# Side-chain chemistry at a minibinder interface with scarab lysozyme

This site on a lysozyme from Scarabaeidae posed a mixed chemical problem. Its helices and loops placed aliphatic side chains and cysteines beside charged groups and exposed backbone. A binder had to cover the nonpolar surface while supplying hydrogen-bond partners to the polar groups it shielded from water.

Target sequence: MRSSVLLQLFVIFSLKLYQIYGIYVSNLNSACYQCLCVAASGCDLEAGCDTGFCGPYKISKSYFIDATKDTPLEGKQEFESCTNDLKCAKKLVTNYMARYGQDCNDDGVTDCLDFGMISYNGGPDCRHSLNKTDYSLLYGNRLIGCTGHASL

Starting minibinder, 71 residues: QPKREMTEQERAMYAWFKRASKELDRRYDKRSKELKAAGQLEQLKRLKANYEELMADADAPLGYFNPNFFQ

In silico complex, binder last:
Amino acid sequence: MRSSVLLQLFVIFSLKLYQIYGIYVSNLNSACYQCLCVAASGCDLEAGCDTGFCGPYKISKSYFIDATKDTPLEGKQEFESCTNDLKCAKKLVTNYMARYGQDCNDDGVTDCLDFGMISYNGGPDCRHSLNKTDYSLLYGNRLIGCTGHASL
Amino acid sequence: QPKREMTEQERAMYAWFKRASKELDRRYDKRSKELKAAGQLEQLKRLKANYEELMADADAPLGYFNPNFFQ
Repeated sequence: MRSSVLLQLFVIFSLKLYQIYGIYVSNLNSACYQCLCVAASGCDLEAGCDTGFCGPYKISKSYFIDATKDTPLEGKQEFESCTNDLKCAKKLVTNYMARYGQDCNDDGVTDCLDFGMISYNGGPDCRHSLNKTDYSLLYGNRLIGCTGHASL
Repeated sequence: QPKREMTEQERAMYAWFKRASKELDRRYDKRSKELKAAGQLEQLKRLKANYEELMADADAPLGYFNPNFFQ
């Protein structure tokens, strides 16, 4: 792209199309649920609870509270049992991303990379780098892999 | 009718998911056999339910619920 006018028009048009289709098709899909649990725990279906993080998605109590505050789950929902039951845990992820979904890396879309950043950093402030500890580096590398991105 | 070629990112994604799915199947087969041999049938039932949910094609998508997605 050598002409800045042609590039600007193409980018504006493409952003409109991606926003429309992103609304209907690809925000939090089955591939993303799998991506998020692989990033968090390698999808350990027997993760249990460790140091306040529970289940295959490594969900904290504060995450659980935010995910159920305005959208109660059906039946009795205990933190440890819900987070360790993948069907229940996926509902928590859905509710949390409904509450906090946002563009964390300023690429103009909200997609699974952003959902991974929201999950790790917390919804109120999702923009922190994923490289401060051995675990955050492992999490981030898994997330890059399963989203097909070159980097965060 | 013309076929769109997969981008490098799309090829990497499909390769990753193929490897990830294969690895998860292997882990499930191993763990289910260990739990069965140990007589831990309630734990096996929970593991199986989680594995079936992980592999289910029908997800409840997040949908188009948060207007901030358009920022």

All structures and changes in binding described here were computed, and none was checked by experiment.

In the starting model, binder helix 1 ran from target Thr147 and Gly148, across Val38, to Glu46. Binder helix 2 lay against target Leu45, Leu86 and Lys90. A script chose the mutations, and each design was built from and compared with the running best, initially the starting sequence.

## Helix 2 and the target loops

Design 1 combined Q9H, L47Y, A60Y and L62V, and its predicted affinity was lower. Binder Gln9 had hydrogen-bonded to the backbone of target Thr147, whereas histidine only grazed Gly148. Binder Tyr47 kept leucine's contacts with target Leu45 and Glu46, binder Tyr60 brushed target Ser30 and Ala31, and position 62 stayed out of contact. The lost hydrogen bond may have mattered, but the pose also shifted and no mutation was tested alone. The starting sequence was kept.

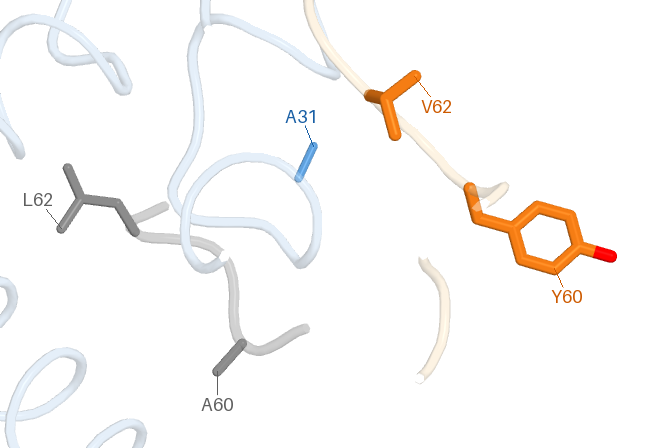
L62V and A60Y near target Ala31, with the old binder laid onto the new pose; old side chains are gray, new ones orange and target residues blue. Each close-up shows one of several predicted models, with close polar atoms joined by dashes; the discussion ignores those that don't recur across predictions.

Design 2 carried N50H alone, and computed binding went down sharply. Binder Asn50 had hydrogen-bonded to the backbone of target Leu45, Asn84 and Leu86, bridging separate stretches of the chain. With histidine, the binder could not be placed reliably. The small amide probably offered a reach and bonding geometry that the ring could not reproduce, and Asn50 was retained.

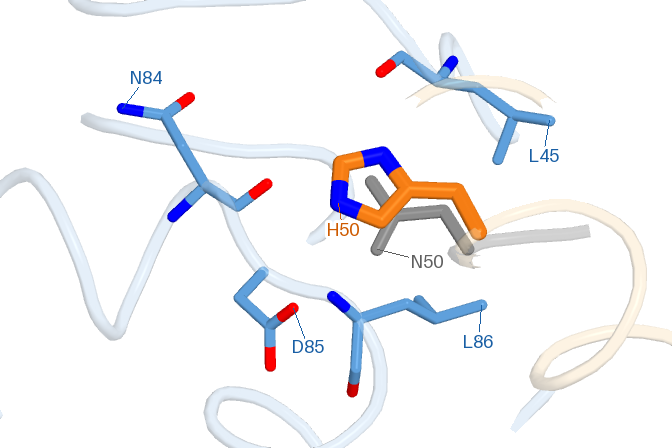
N50H beside target Leu45, Asn84, Asp85 and Leu86.

Design 3 introduced A12R and outperformed the running best in silico. Binder Ala12, in helix 1, had made no lasting contact, but arginine lay against target Gly148 and hydrogen-bonded to its backbone. Glycine leaves its backbone accessible, which plausibly suited a long hydrogen-bond donor. As the pose shifted, binder Trp16 met target Arg142, binder Phe17 met target Cys35, and binder Gln43 bonded to target Glu46, while binder Tyr64 left target Gly22. A12R was carried forward.

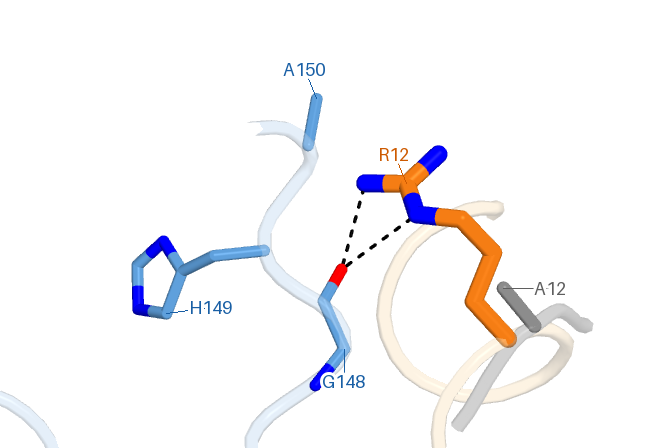
A12R beside target Gly148, His149 and Ala150.

## Polar contacts along both helices

Design 4 comprised Q9M, R27E, Q43N and L47V, a set expected to hurt binding greatly. Binder Gln9 and Arg27 had bonded to the target backbone at Thr147 and Gly42, respectively, and binder Gln43 and Leu47 had both contacted target Glu46. No dependable pose emerged. Neither methionine nor glutamate has a side-chain donor, and the other replacements were shorter, so several contacts may have failed together. The set was discarded.

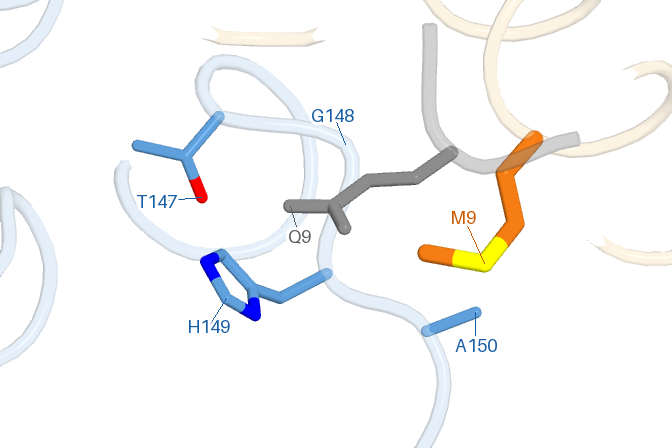
Q9M beside target Thr147, Gly148, His149 and Ala150.

With R12Y, R31A, L47A and E53S, design 5 had far lower predicted affinity and was dropped. It removed the arginine that had reached target Gly148 and trimmed the leucine covering target Leu45. It also eliminated the charges behind the salt bridges from binder Arg31 to target Glu46 and from binder Glu53 to target Lys90. The binder's placement was uncertain, and the cost could not be divided among these changes.

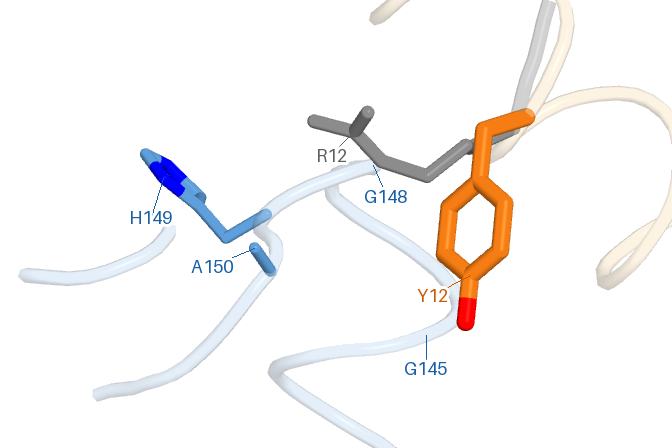
R12Y near target Gly145, Gly148, His149 and Ala150, with the variant laid onto the earlier design's pose.

Design 6, containing Q9E, E23A, R27F and P61I, underperformed by a wide margin in silico. The binder adopted a different pose, against the target's largely hydrophobic N-terminal segment. Binder Phe27 rested on target Ile20 and Tyr21, and binder Ile61 on target Leu9 and Phe13, while binder Glu9 and Ala23 made only glancing contacts. The bonds to the backbone of target Thr147 and Gly42 were gone. Losing donors while adding nonpolar surface may have encouraged the move. Design 3 remained the running best.

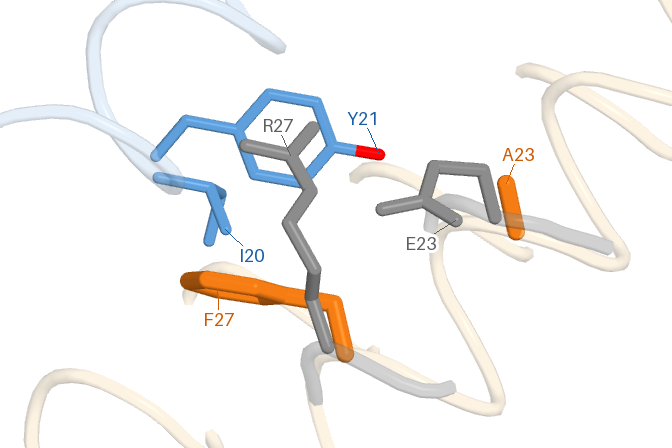
R27F and E23A near target Ile20 and Tyr21, with the old binder laid onto the new pose.

## The surface around target Gln34 and Val38

Design 7 made the single mutation L54P, and computed binding went down steeply. Binder Leu54 had contacted target Cys43, Leu45 and Leu86 and formed a backbone hydrogen bond to target Gln34. The variant had no trustworthy pose and was set aside. Proline lacks an amide hydrogen and restricts the backbone, so it probably distorted helix 2 within the interface.

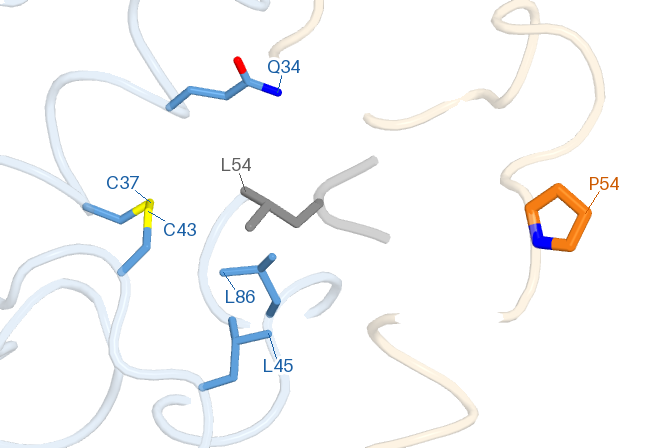
L54P near target Gln34, Cys43, Leu45 and Leu86, with the variant laid onto the earlier design's pose.

Design 8 combined W16F, F17H, L54A and A60E, and its predicted affinity was higher. Binder Phe16 covered the same target residues as tryptophan had: Val38, Arg142, Gly145 and Cys146. Binder His17 kept a ring against target Gln34 and Cys146 while hydrogen-bonding to the former and to the backbone of the latter, which phenylalanine's side chain could not do. Binder Glu60 added a hydrogen bond to target Ser30, although binder Asp57 lost its own and settled against target Lys90.

Binder Ala54 gave up most of leucine's packing, suggesting that proline's penalty had arisen mainly from the backbone. The new polar contacts may have driven the gain, but no mutation was isolated. All four were carried forward.

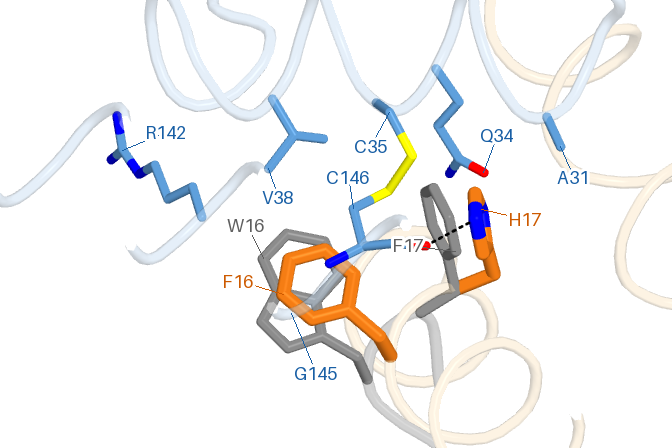
F17H and W16F among target Ala31, Gln34, Val38, Arg142, Gly145 and Cys146.

Design 9 introduced F16Y and left computed binding about level. The tyrosine ring still covered target Val38, Gly145 and Cys146, though no longer Arg142. Its hydroxyl found no steady partner and apparently added little, so binder Phe16 stayed.

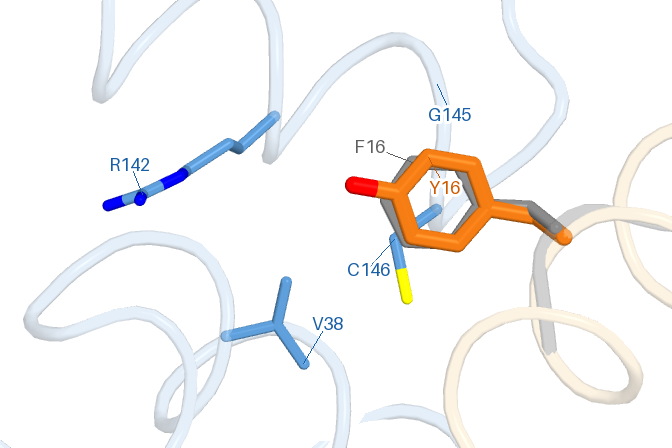
F16Y beside target Val38, Arg142, Gly145 and Cys146.

In design 10, A20L and P61T together were expected to help binding. Binder Ala20 had scarcely reached target Gln34 and Val38, whereas leucine packed against both. Binder Pro61 had simply rested on target Ser30 and Ala31. Threonine bonded to that serine through both backbone and side chain, and also to the alanine's backbone.

Elsewhere, binder Gln9 gained a hydrogen bond to target His149 and binder Ala54 a backbone bond to target Gln34. Packing on target Leu45 passed from binder Leu24 and Leu47 to Ala54. Better filling of space, added hydrogen bonding or both could explain the result, and this design became the running best.

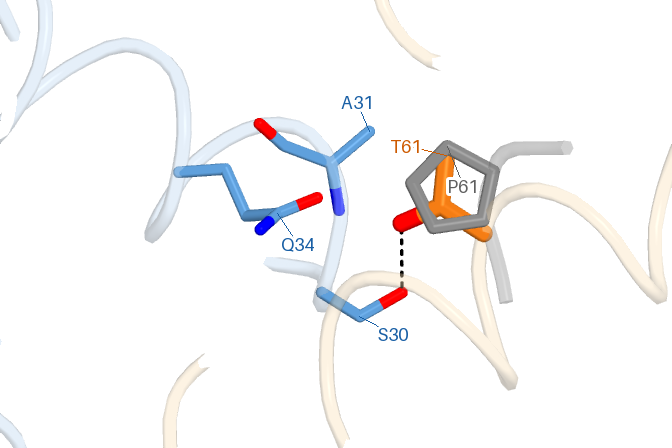
P61T beside target Ser30, Ala31 and Gln34.

## Helix 1 and the target's C-terminal segment

Design 11 carried M13E, with essentially unchanged predicted affinity. Glutamate lay against target Thr147 as methionine had, suggesting that the aliphatic stem common to both was sufficient. The mutation was not adopted.

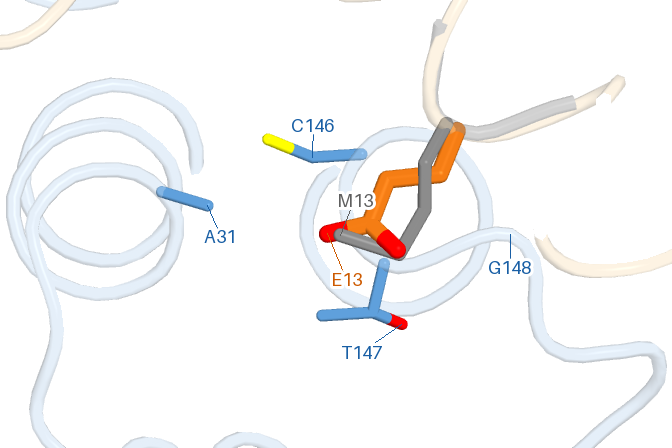
M13E near target Ala31, Cys146, Thr147 and Gly148.

Design 12 brought together Q9E, F16W, K18R and A54L, and it underperformed severely in silico. Binder Glu9 lost glutamine's hold on target Thr147, Gly148 and His149, and in the shifted pose binder Arg12 and Met13 also left that segment. Binder Trp16 lay on target Gln34 instead of Val38, Gly145 and Cys146. Binder Leu54 reached target Cys43 and Leu86, while position 18 remained out of contact.

Tryptophan and leucine had both been accommodated earlier, which cast suspicion on the loss of the donor at binder position 9. Their surroundings had since changed, however, so the cause stayed open. None of the mutations was kept.

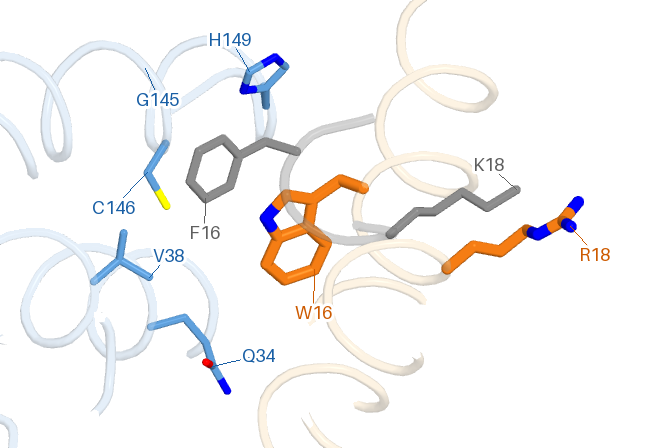
F16W and K18R, shown with target Gln34, Val38, Gly145, Cys146 and His149.

Design 13 paired E10Q with M13E and performed on a par with the running best in silico. Binder position 10 made no lasting contact as either acid or amide, and binder Glu13 again took methionine's place on target Thr147. Charge seemed to matter little here, and design 10 was retained.

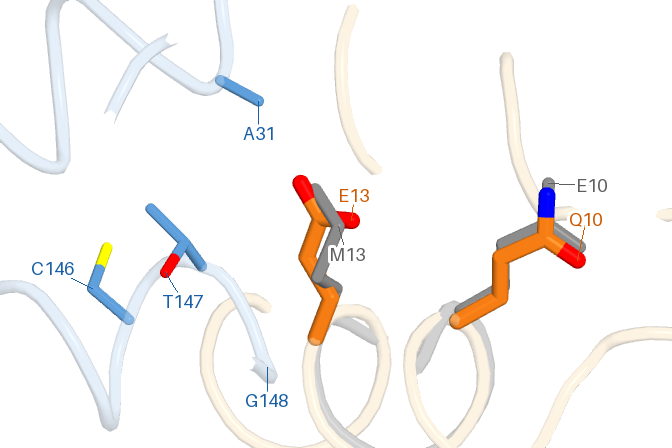
M13E and E10Q, shown with target Ala31, Cys146, Thr147 and Gly148.

## Contacts with target Gln34, Leu45 and Asp85

Design 14 introduced A49K and A58S, and computed binding held about steady. Where the alanines had made little or no contact, binder Lys49 formed a salt bridge with target Asp85 and binder Ser58 hydrogen-bonded to target Gln34. Meanwhile, the bonds from binder Gln9 to target His149 and from binder His17 to the target Cys146 backbone disappeared. Gains and losses may have cancelled, and neither mutation was adopted.

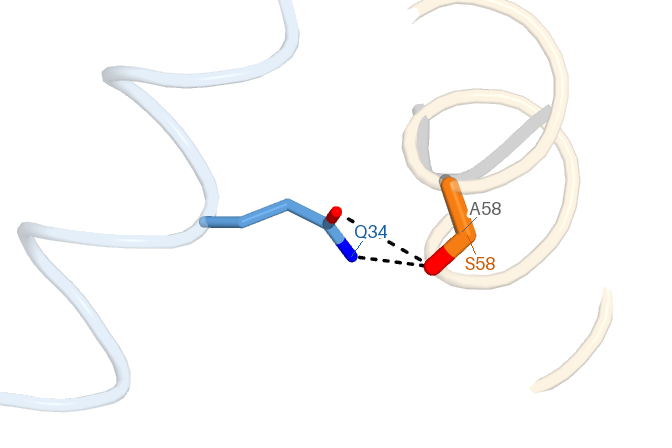
A58S beside target Gln34.

For design 15, with L24I and A49K, predicted affinity was similar to that of the running best. Binder Ile24, like leucine, only skimmed target Gln34 and Cys43, and it also brushed target Leu45. Binder Lys49 again paired with target Asp85, this time without losses elsewhere. The salt bridge may have repaid little more than the cost of desolvating its charges. The running best was unchanged.

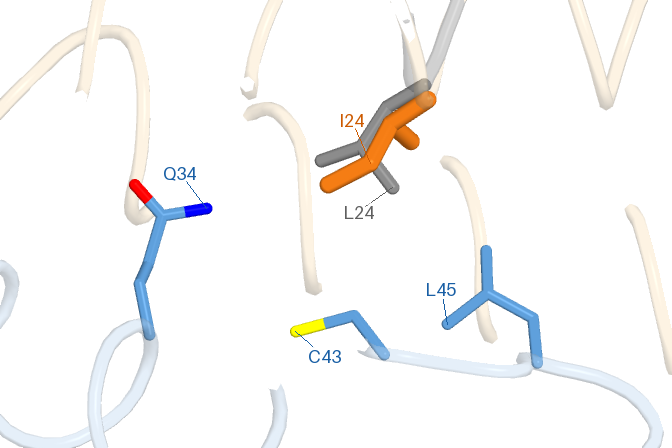
L24I near target Gln34, Cys43 and Leu45.

Design 16 isolated A58S, which was expected neither to help nor to hurt. Serine again turned a marginal contact with target Gln34 into a hydrogen bond. Target Ser30 gained bonds from binder Asp57 and Glu60 but lost one from binder Thr61. The polar network appeared to rearrange without net benefit, and binder Ala58 stayed.

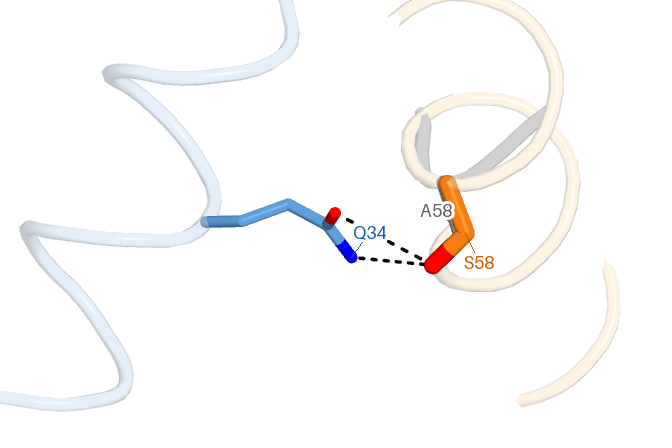
A58S shown with target Gln34.

Design 17 combined F16W, L24I, L47A and N50Q, and its predicted affinity was far lower. Binder Phe16 had covered target Val38, binder Leu47 had lain on target Glu46, and binder Leu24 had made only faint contact. Binder Asn50 had bridged the target backbone at Leu45, Asn84 and Leu86. The variant yielded no reliable complex and was discarded. Glutamine's extra methylene may have misplaced the amide, consistent with N50H, although the other mutations could have contributed.

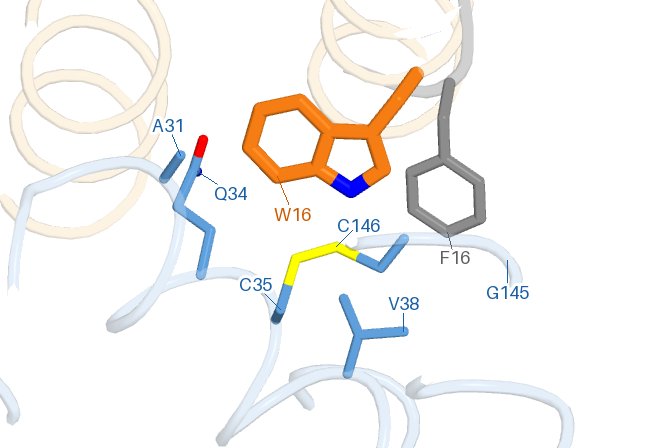
F16W near target Gln34, Val38, Gly145 and Cys146, with the variant laid onto the earlier design's pose.

## The whole interface

Design 10 was the overall best and far outperformed the starting sequence in silico, with a confidently modelled interface. It carried A12R, W16F, F17H, A20L, L54A, A60E and P61T.

Final sequence: QPKREMTEQERRMYAFHKRLSKELDRRYDKRSKELKAAGQLEQLKRLKANYEEAMADADETLGYFNPNFFQ

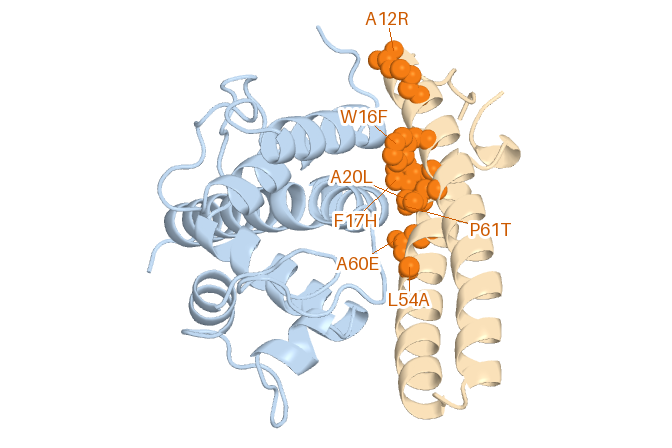
The final complex, with the target in pale blue, the binder in pale orange and side chains that differ from the start as orange spheres.

The predictions favored a binder that hydrogen-bonded to exposed target backbone around a modest nonpolar patch. On helix 1, this meant donors such as Gln9, Arg12 and His17 facing target residues 146 to 148, and Arg27 facing target Gly42 and Cys43. An aromatic ring at binder position 16, either phenylalanine or tyrosine, suited target Val38, as did leucine at position 20. On helix 2, the models favored the short amide of Asn50, a helix-compatible residue such as Ala54, and polar Glu60 and Thr61 beside target Ser30. Salt bridges joined binder Arg31 to target Glu46 and binder Glu53 and Asp57 to target Lys90. Of the adopted mutations, only A12R was assessed alone.

The mutations tried at binder positions 10, 13, 49 and 58 made little computed difference, even when they added a contact. The predictions argued against replacing binder Asn50, placing proline at position 54, or making combined changes that stripped away the donors at positions 9, 12 and 27 or the charged partners of target Glu46 and Lys90.